# Mutating a minibinder against an FtsH ternary system protein

The target is an FtsH ternary system domain-containing protein from a Polyangiaceae bacterium, and the sequence used may be a single domain of it. All structures and outcomes here are computed, not measured by experiment.

Target sequence: MSRPFRVRVAETVRRHIVVEDGVECGLDLLQILPCEEQTQILAEELERRGFTVTGDVARRTSENGVELEVSLEEQRVSIKKRRERDVEHTEARILASLTPEATEAQREEVRQQADRSIEGKREADRRALTAELERELGDLRAELDDISVKVTQEALRRKASRMGEVESISEDPETGSMTIRIRV

Starting design: MSSDRYIEITVYPERDDDGRELRFVFKMTYDDGSTKIAVIDLNKGGEENEDEADEFEALLMSLEK

Backbone model:
Amino acid sequence: MSRPFRVRVAETVRRHIVVEDGVECGLDLLQILPCEEQTQILAEELERRGFTVTGDVARRTSENGVELEVSLEEQRVSIKKRRERDVEHTEARILASLTPEATEAQREEVRQQADRSIEGKREADRRALTAELERELGDLRAELDDISVKVTQEALRRKASRMGEVESISEDPETGSMTIRIRV
Amino acid sequence: MSSDRYIEITVYPERDDDGRELRFVFKMTYDDGSTKIAVIDLNKGGEENEDEADEFEALLMSLEK
């Protein structure tokens, strides 16, 4: 008469999870003035919006961890979000008594299950990060469009001053419209 | 006898119905009431934008006379 034995097999896996997502796009600007002058206008507008300009690059990181980087001469934008965390996961089984070889096989299987669970957490983190970025892209696109409008308006204003005597400028911030009257 | 002519230039941004393509519409109005309109689409990519920017620049330079 044998009596069953119970053995607990447990494995803990610890991982540093890093996930990131991002997009790159053009900041399409109408070239109304020479490139160097339009680059200056763009840099000034970005500084007004909290970017730090260093050489040809303007950078801003939001409170939500969105990193914006603008190449001023190339007029390209990089929008990135990154998340890091440490995770720990333990899998365990309670087994009937086994040979040493069978017990070690079960321990390896439990370890592999813990690894799969951590990979599931990584994928969930990635999906959450992507969803967060997607929700933020609407506001960011609107901001990038407003930057394009403001730079274009300032460039046109400077161009108009070189064409003749500017009598008036009127702006409608709700539509982004600007009207310049020039006496020629 | 000064030549007191004027030109009004209106620029406004415009998006398509889907809100995807940003373009600029330039409307020039002369003191006789005639108008000219130039539409420049900034979302077509660099090469296409260069051609339209050249056309717009030529329009602006024609006004300097």

The 65-residue binder lays its first strand alongside a target strand. Its Ile7, Ile9 and Val11 form backbone hydrogen bonds with the target's Ile182, Ile180 and Met178, respectively. Phe24 and Phe26, on the binder's second strand, rest against a target helix that includes Val149, Thr152 and Leu156. The binder's own helix reaches the target loop carrying Leu30 and Ile32.

Each design is made from the current lead, the best so far, and compared with it. From here on, residues belong to the binder unless identified as the target's.

## Gly19 to Lys

The Gly19 to Lys variant is predicted to engage the target about as strongly as the starting design. In this loop, glycine makes a backbone hydrogen bond to the target's Arg141, while lysine finds no lasting partner. Arg15 also moves away from that like-charged arginine, which may offset the loss. The mutation is not kept.

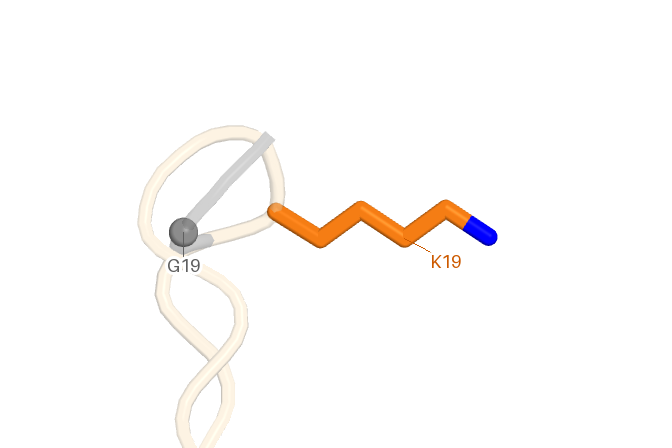
Gly19 to Lys, with the old binder laid onto the new pose and no target residue near enough to draw; close-ups show old side chains in gray, new ones in orange and target residues in blue. Throughout, dashed lines are the polar contacts of just the one model drawn; the text follows the consensus of the predictions, so the two can differ.

## Leu22 to Arg

In the model, Leu22 to Arg appears to improve binding. Leucine on the second strand packs against the target's Asp145. Arginine is a more natural neighbor for an acid, yet it only grazes this one. Arg20 now lies against the target's Asp145 and Arg141, while Arg15 loses its salt bridge and Gly19 its hydrogen bond. These mixed changes leave the cause unclear. This design becomes the current lead.

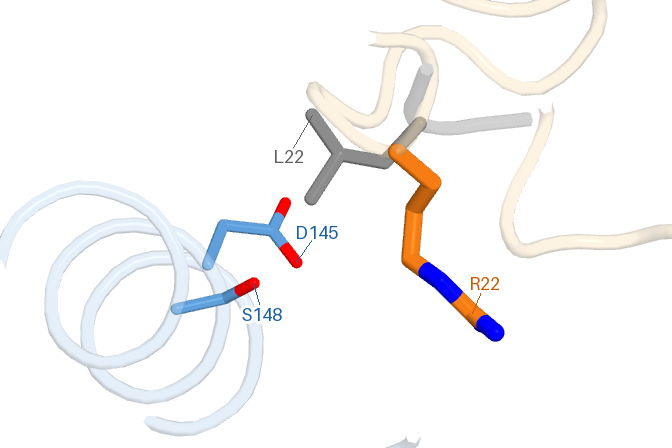
Leu22 to Arg, with the target's Asp145 and Ser148.

## Glu8 to Gln, Phe26 to Met and Leu60 to Lys

Computationally, the binder carrying these mutations binds very unfavorably compared with the current lead, and it cannot be placed reliably. In the lead, Glu8 forms a salt bridge with the target's Arg181, Phe26 contacts its Leu30, Ile32 and Leu156, and Leu60 rests against its Lys159. The design removes a charge pair and an aromatic ring and could bring like charges together, so no single mutation can be blamed. None is kept.

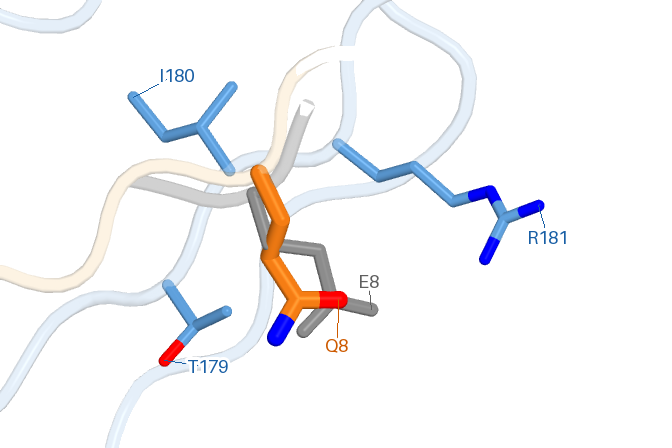
Glu8 to Gln, with the target's Thr179, Ile180 and Arg181.

## Val11 to Glu, Tyr12 to Met and Phe56 to Tyr

These mutations probably impair binding severely, as the prediction yields no dependable complex. In the lead, Val11 contacts the target's Leu156 and Met178, Tyr12 its Ser177, and Phe56 its Ile32. A charge among the nonpolar neighbors of position 11 is a plausible cause, though this design does not isolate it. The lead stands.

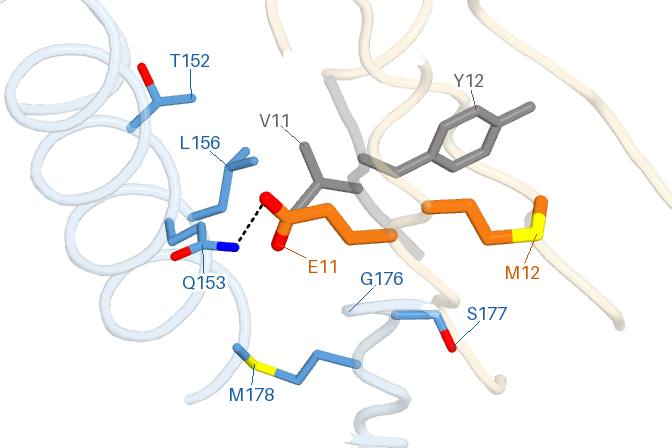
Val11 to Glu and Tyr12 to Met, with the target's Thr152, Gln153, Leu156, Gly176, Ser177 and Met178.

## Ile7 to Val

The Ile7 to Val variant is expected to hold the target about as firmly as the current lead. The shorter side chain loses contact with the target's Val184, but the backbone bond to its Ile182 survives, suggesting that strand pairing matters more here than the extra carbon. Ile7 stays.

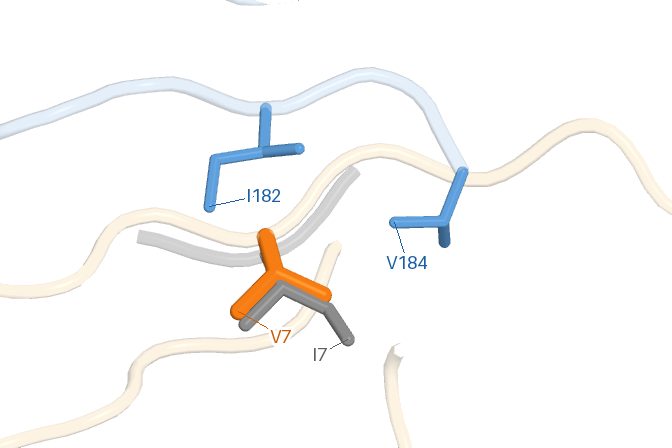
Ile7 to Val, with the target's Ile182 and Val184.

## Glu21 to His, Arg22 to Ala and Glu64 to Met

Together, these mutations appear to weaken predicted binding greatly. His21 packs on the target's Asp145 in place of a backbone hydrogen bond, Ala22 makes no stable contact, and Arg20 loses a salt bridge to that aspartate. Near the binder's C-terminus, Met64 turns a light touch on the target's Met163 into packing with its Met163, Ile182 and Val184. The whole binder also shifts, obscuring each mutation's role. The design is dropped.

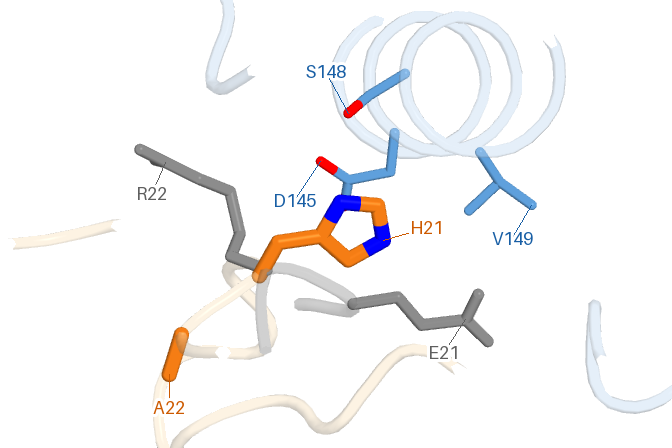
Glu21 to His and Arg22 to Ala, with the target's Asp145, Ser148 and Val149.

## Val11 to Pro

Computationally, the binder carrying Val11 to Pro binds far less favorably than the current lead, with no trustworthy placement on the target. Valine both packs against the target's Leu156 and pairs with the backbone of its Met178. Proline lacks an amide hydrogen and distorts strands, so it likely disrupts that pairing. It is not kept.

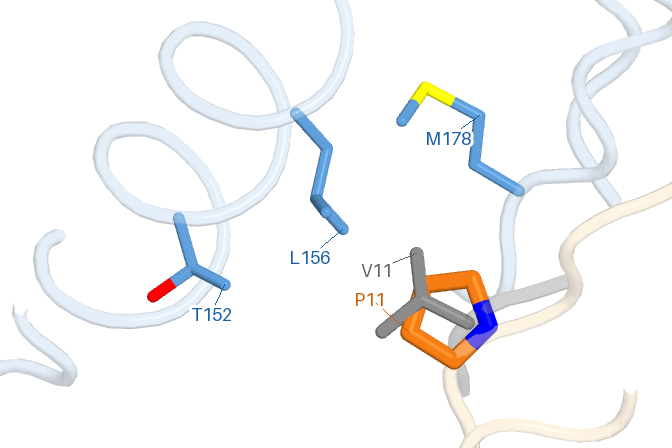
Val11 to Pro, with the target's Thr152, Leu156 and Met178.

## Tyr6 to Lys

Tyr6 to Lys probably makes little difference to modelled binding. On the first strand, tyrosine hydrogen bonds to the target's Glu167 and lies against its Arg181 and Arg183. Lysine merely brushes the target's Glu167 and Ile182, so the ring's contacts seem dispensable. The lead is unchanged.

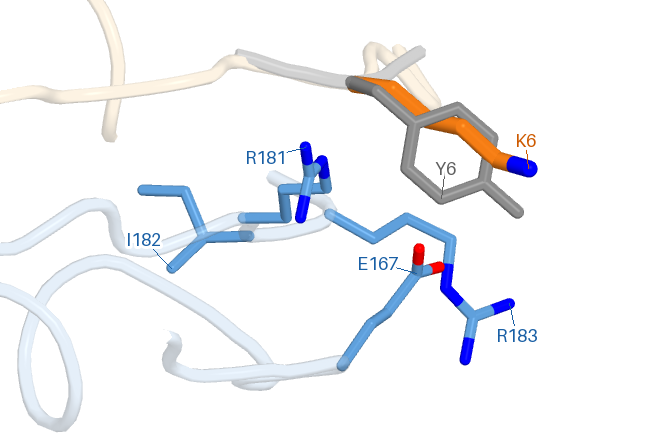
Tyr6 to Lys, with the target's Glu167, Arg181, Ile182 and Arg183.

## Leu42 to Gln

The Leu42 to Gln variant is predicted to engage the target as strongly as the current lead, or close to it. This loop leucine packs on the target's Asp28, whereas glutamine skims that residue and its surroundings. The site seems polar enough to accept either side chain. Leu42 stays.

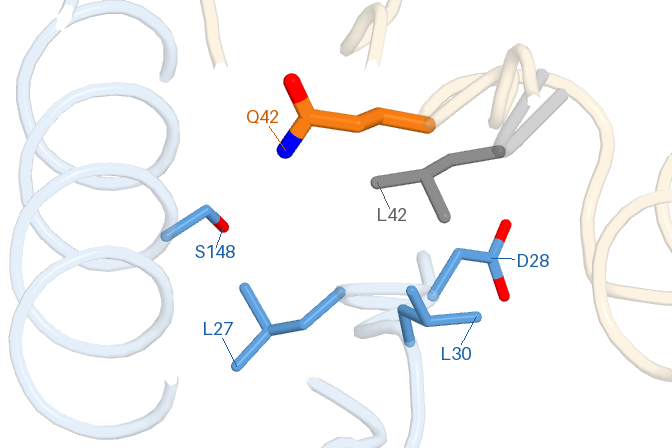
Leu42 to Gln, with the target's Leu27, Asp28, Leu30 and Ser148.

## Phe26 to Leu

Phe26 to Leu appears to impair computed binding sharply. The ring spans the target's Leu30, Ile32 and Leu156, but leucine scarcely reaches even the last of these. Hydrophobicity alone seems insufficient without the ring's size and shape, which also fits the earlier design containing Met26. Phe26 stays.

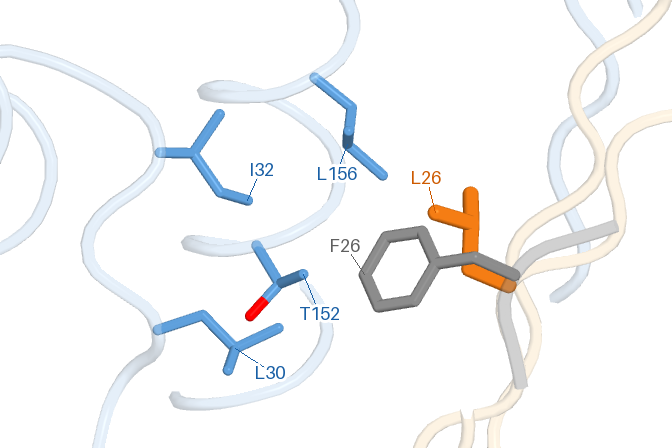
Phe26 to Leu, with the target's Leu30, Ile32, Thr152 and Leu156.

## Glu57 to Leu

Computationally, the binder carrying Glu57 to Leu binds favorably compared with the current lead. The glutamate, on the binder's helix, has no consistent target contact, while leucine lightly touches the target's Leu30 and Gln31. Further along, Glu64 and Lys65 gain contacts with the target's Arg162. Replacing a charge beside a largely nonpolar loop may help the helix settle. This design becomes the current lead.

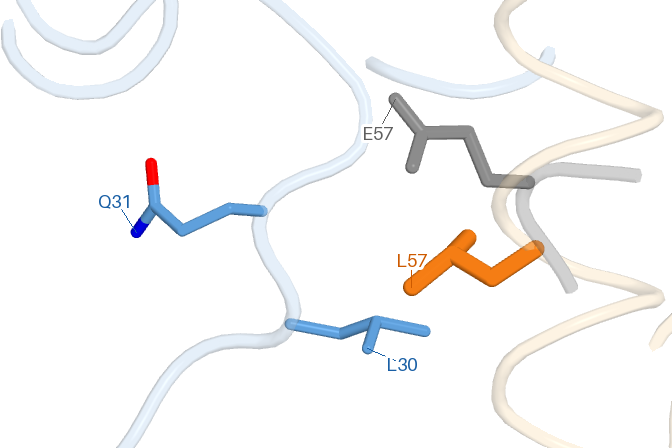
Glu57 to Leu, with the target's Leu30 and Gln31.

## Glu21 to Phe

Glu21 to Phe probably leaves predicted binding about where it was. The loop trades a backbone hydrogen bond to the target's Asp145 for ring packing on its Asp145 and Val149. Arg20 and Arg22 each give up an interaction, so gains and losses may cancel. The mutation is not kept.

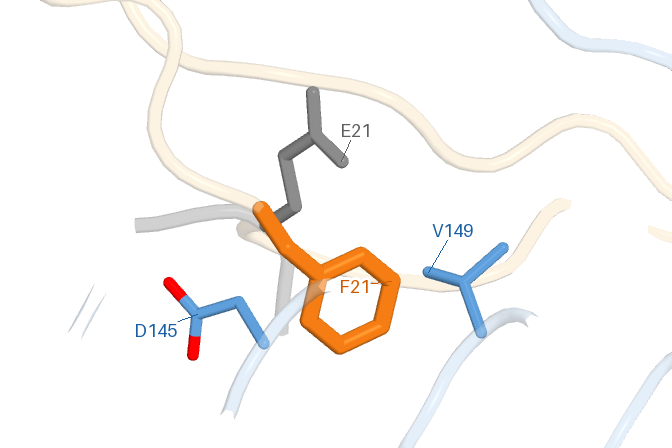
Glu21 to Phe, with the target's Asp145 and Val149.

## Glu8 to Ile, Val11 to Leu and Asn43 to Tyr

This variant is predicted to engage the target more strongly than the current lead. Ile8 still packs on the target's Arg181, though without a salt bridge. Leu11 keeps the backbone bond to the target's Met178, but its side chain moves from that residue and the target's Leu156 to its Gln153. Tyr43 grazes the target's Asp28 from a loop position that previously had no regular partner.

Arg15 and Arg22 also gain salt bridges to the target's Asp145. No mutation can be credited alone, but the Glu8 salt bridge seems unnecessary in this setting. All three mutations enter the new lead.

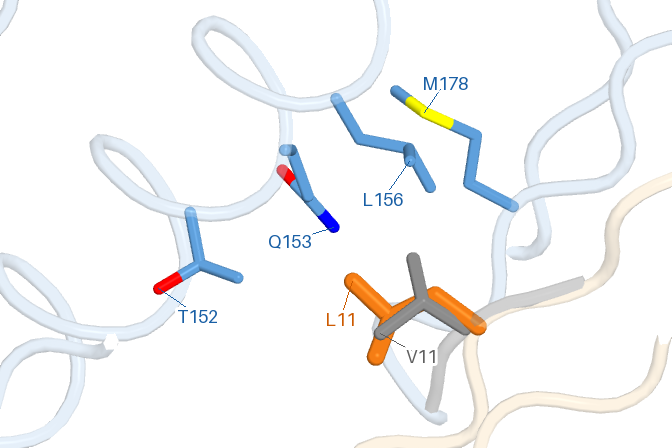
Val11 to Leu, with the target's Thr152, Gln153, Leu156 and Met178.

## Leu59 to Lys

In the model, Leu59 to Lys appears to damage binding badly. Neither side chain holds a contact with the target, but nearby Leu57 loses its packing on the target's Gln31 and Ile32. Leu59 may help position the binder's helix, although the contacts do not establish this. The lead is retained.

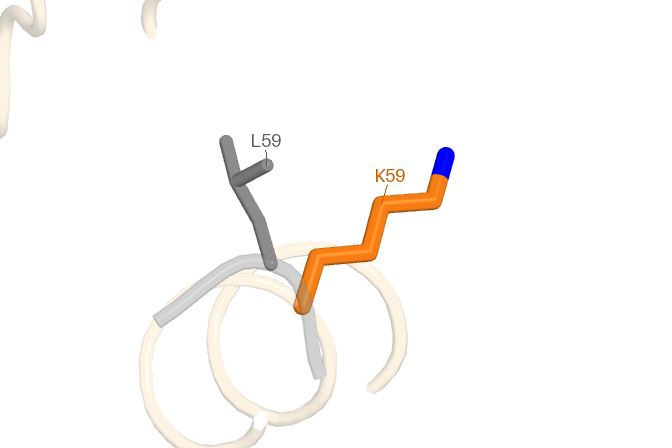
Leu59 to Lys, with no target residue near enough to draw.

## Pro13 to Val

Computationally, the binder carrying Pro13 to Val binds much less favorably than the current lead. Proline, on the first strand, fits against the target's Val149, Gly176 and Ser177. Valine contacts much the same patch and adds a backbone hydrogen bond, but Leu11, Arg22 and Ile40 lose packing. Proline's rigidity may keep these surrounding contacts aligned. Pro13 stays.

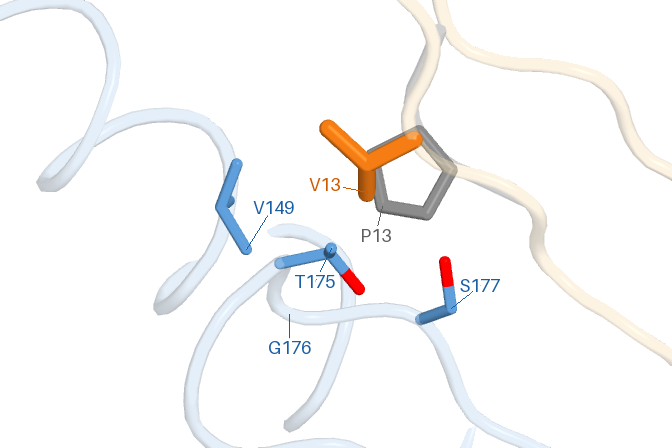
Pro13 to Val, with the target's Val149, Thr175, Gly176 and Ser177.

## The final design

The best design carries Glu8 to Ile, Val11 to Leu, Leu22 to Arg, Asn43 to Tyr and Glu57 to Leu. It is predicted to bind far better than the starting design, with a confidently modelled interface.

Final design: MSSDRYIIITLYPERDDDGRERRFVFKMTYDDGSTKIAVIDLYKGGEENEDEADEFLALLMSLEK

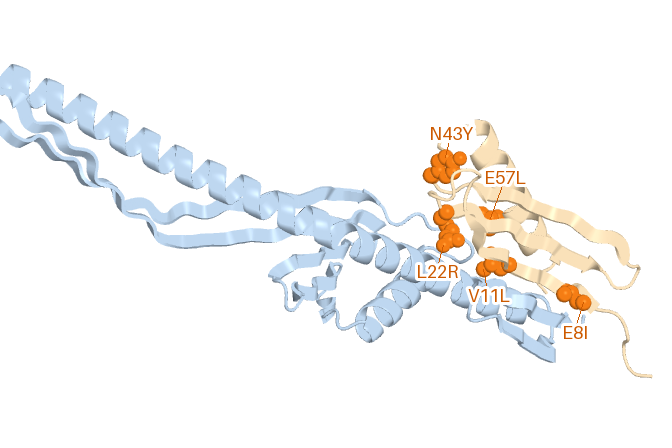
The final complex, with the target in pale blue, the binder in pale orange and side chains that differ from the start as orange spheres.

## What this target wants

The predictions favor a first strand that pairs with the target's Met178, Ile180 and Ile182, with aliphatic side chains at binder positions 7, 9 and 11 and proline at 13. They favor phenylalanine at 26, bridging the target's Leu30, Ile32 and Leu156, and leucine at 57 beside the same target loop. Arginine is preferred to leucine at 22, where it joins Arg15 at the target's Asp145 in the final model. Positions 6, 19, 21 and 42 each tolerate the single substitution tried.

The predictions disfavor proline at 11, leucine at 26, valine at 13 and lysine at 59, even though position 59 has no steady contact with the target. A charge at 11 is also suspect, but was tested only alongside other mutations.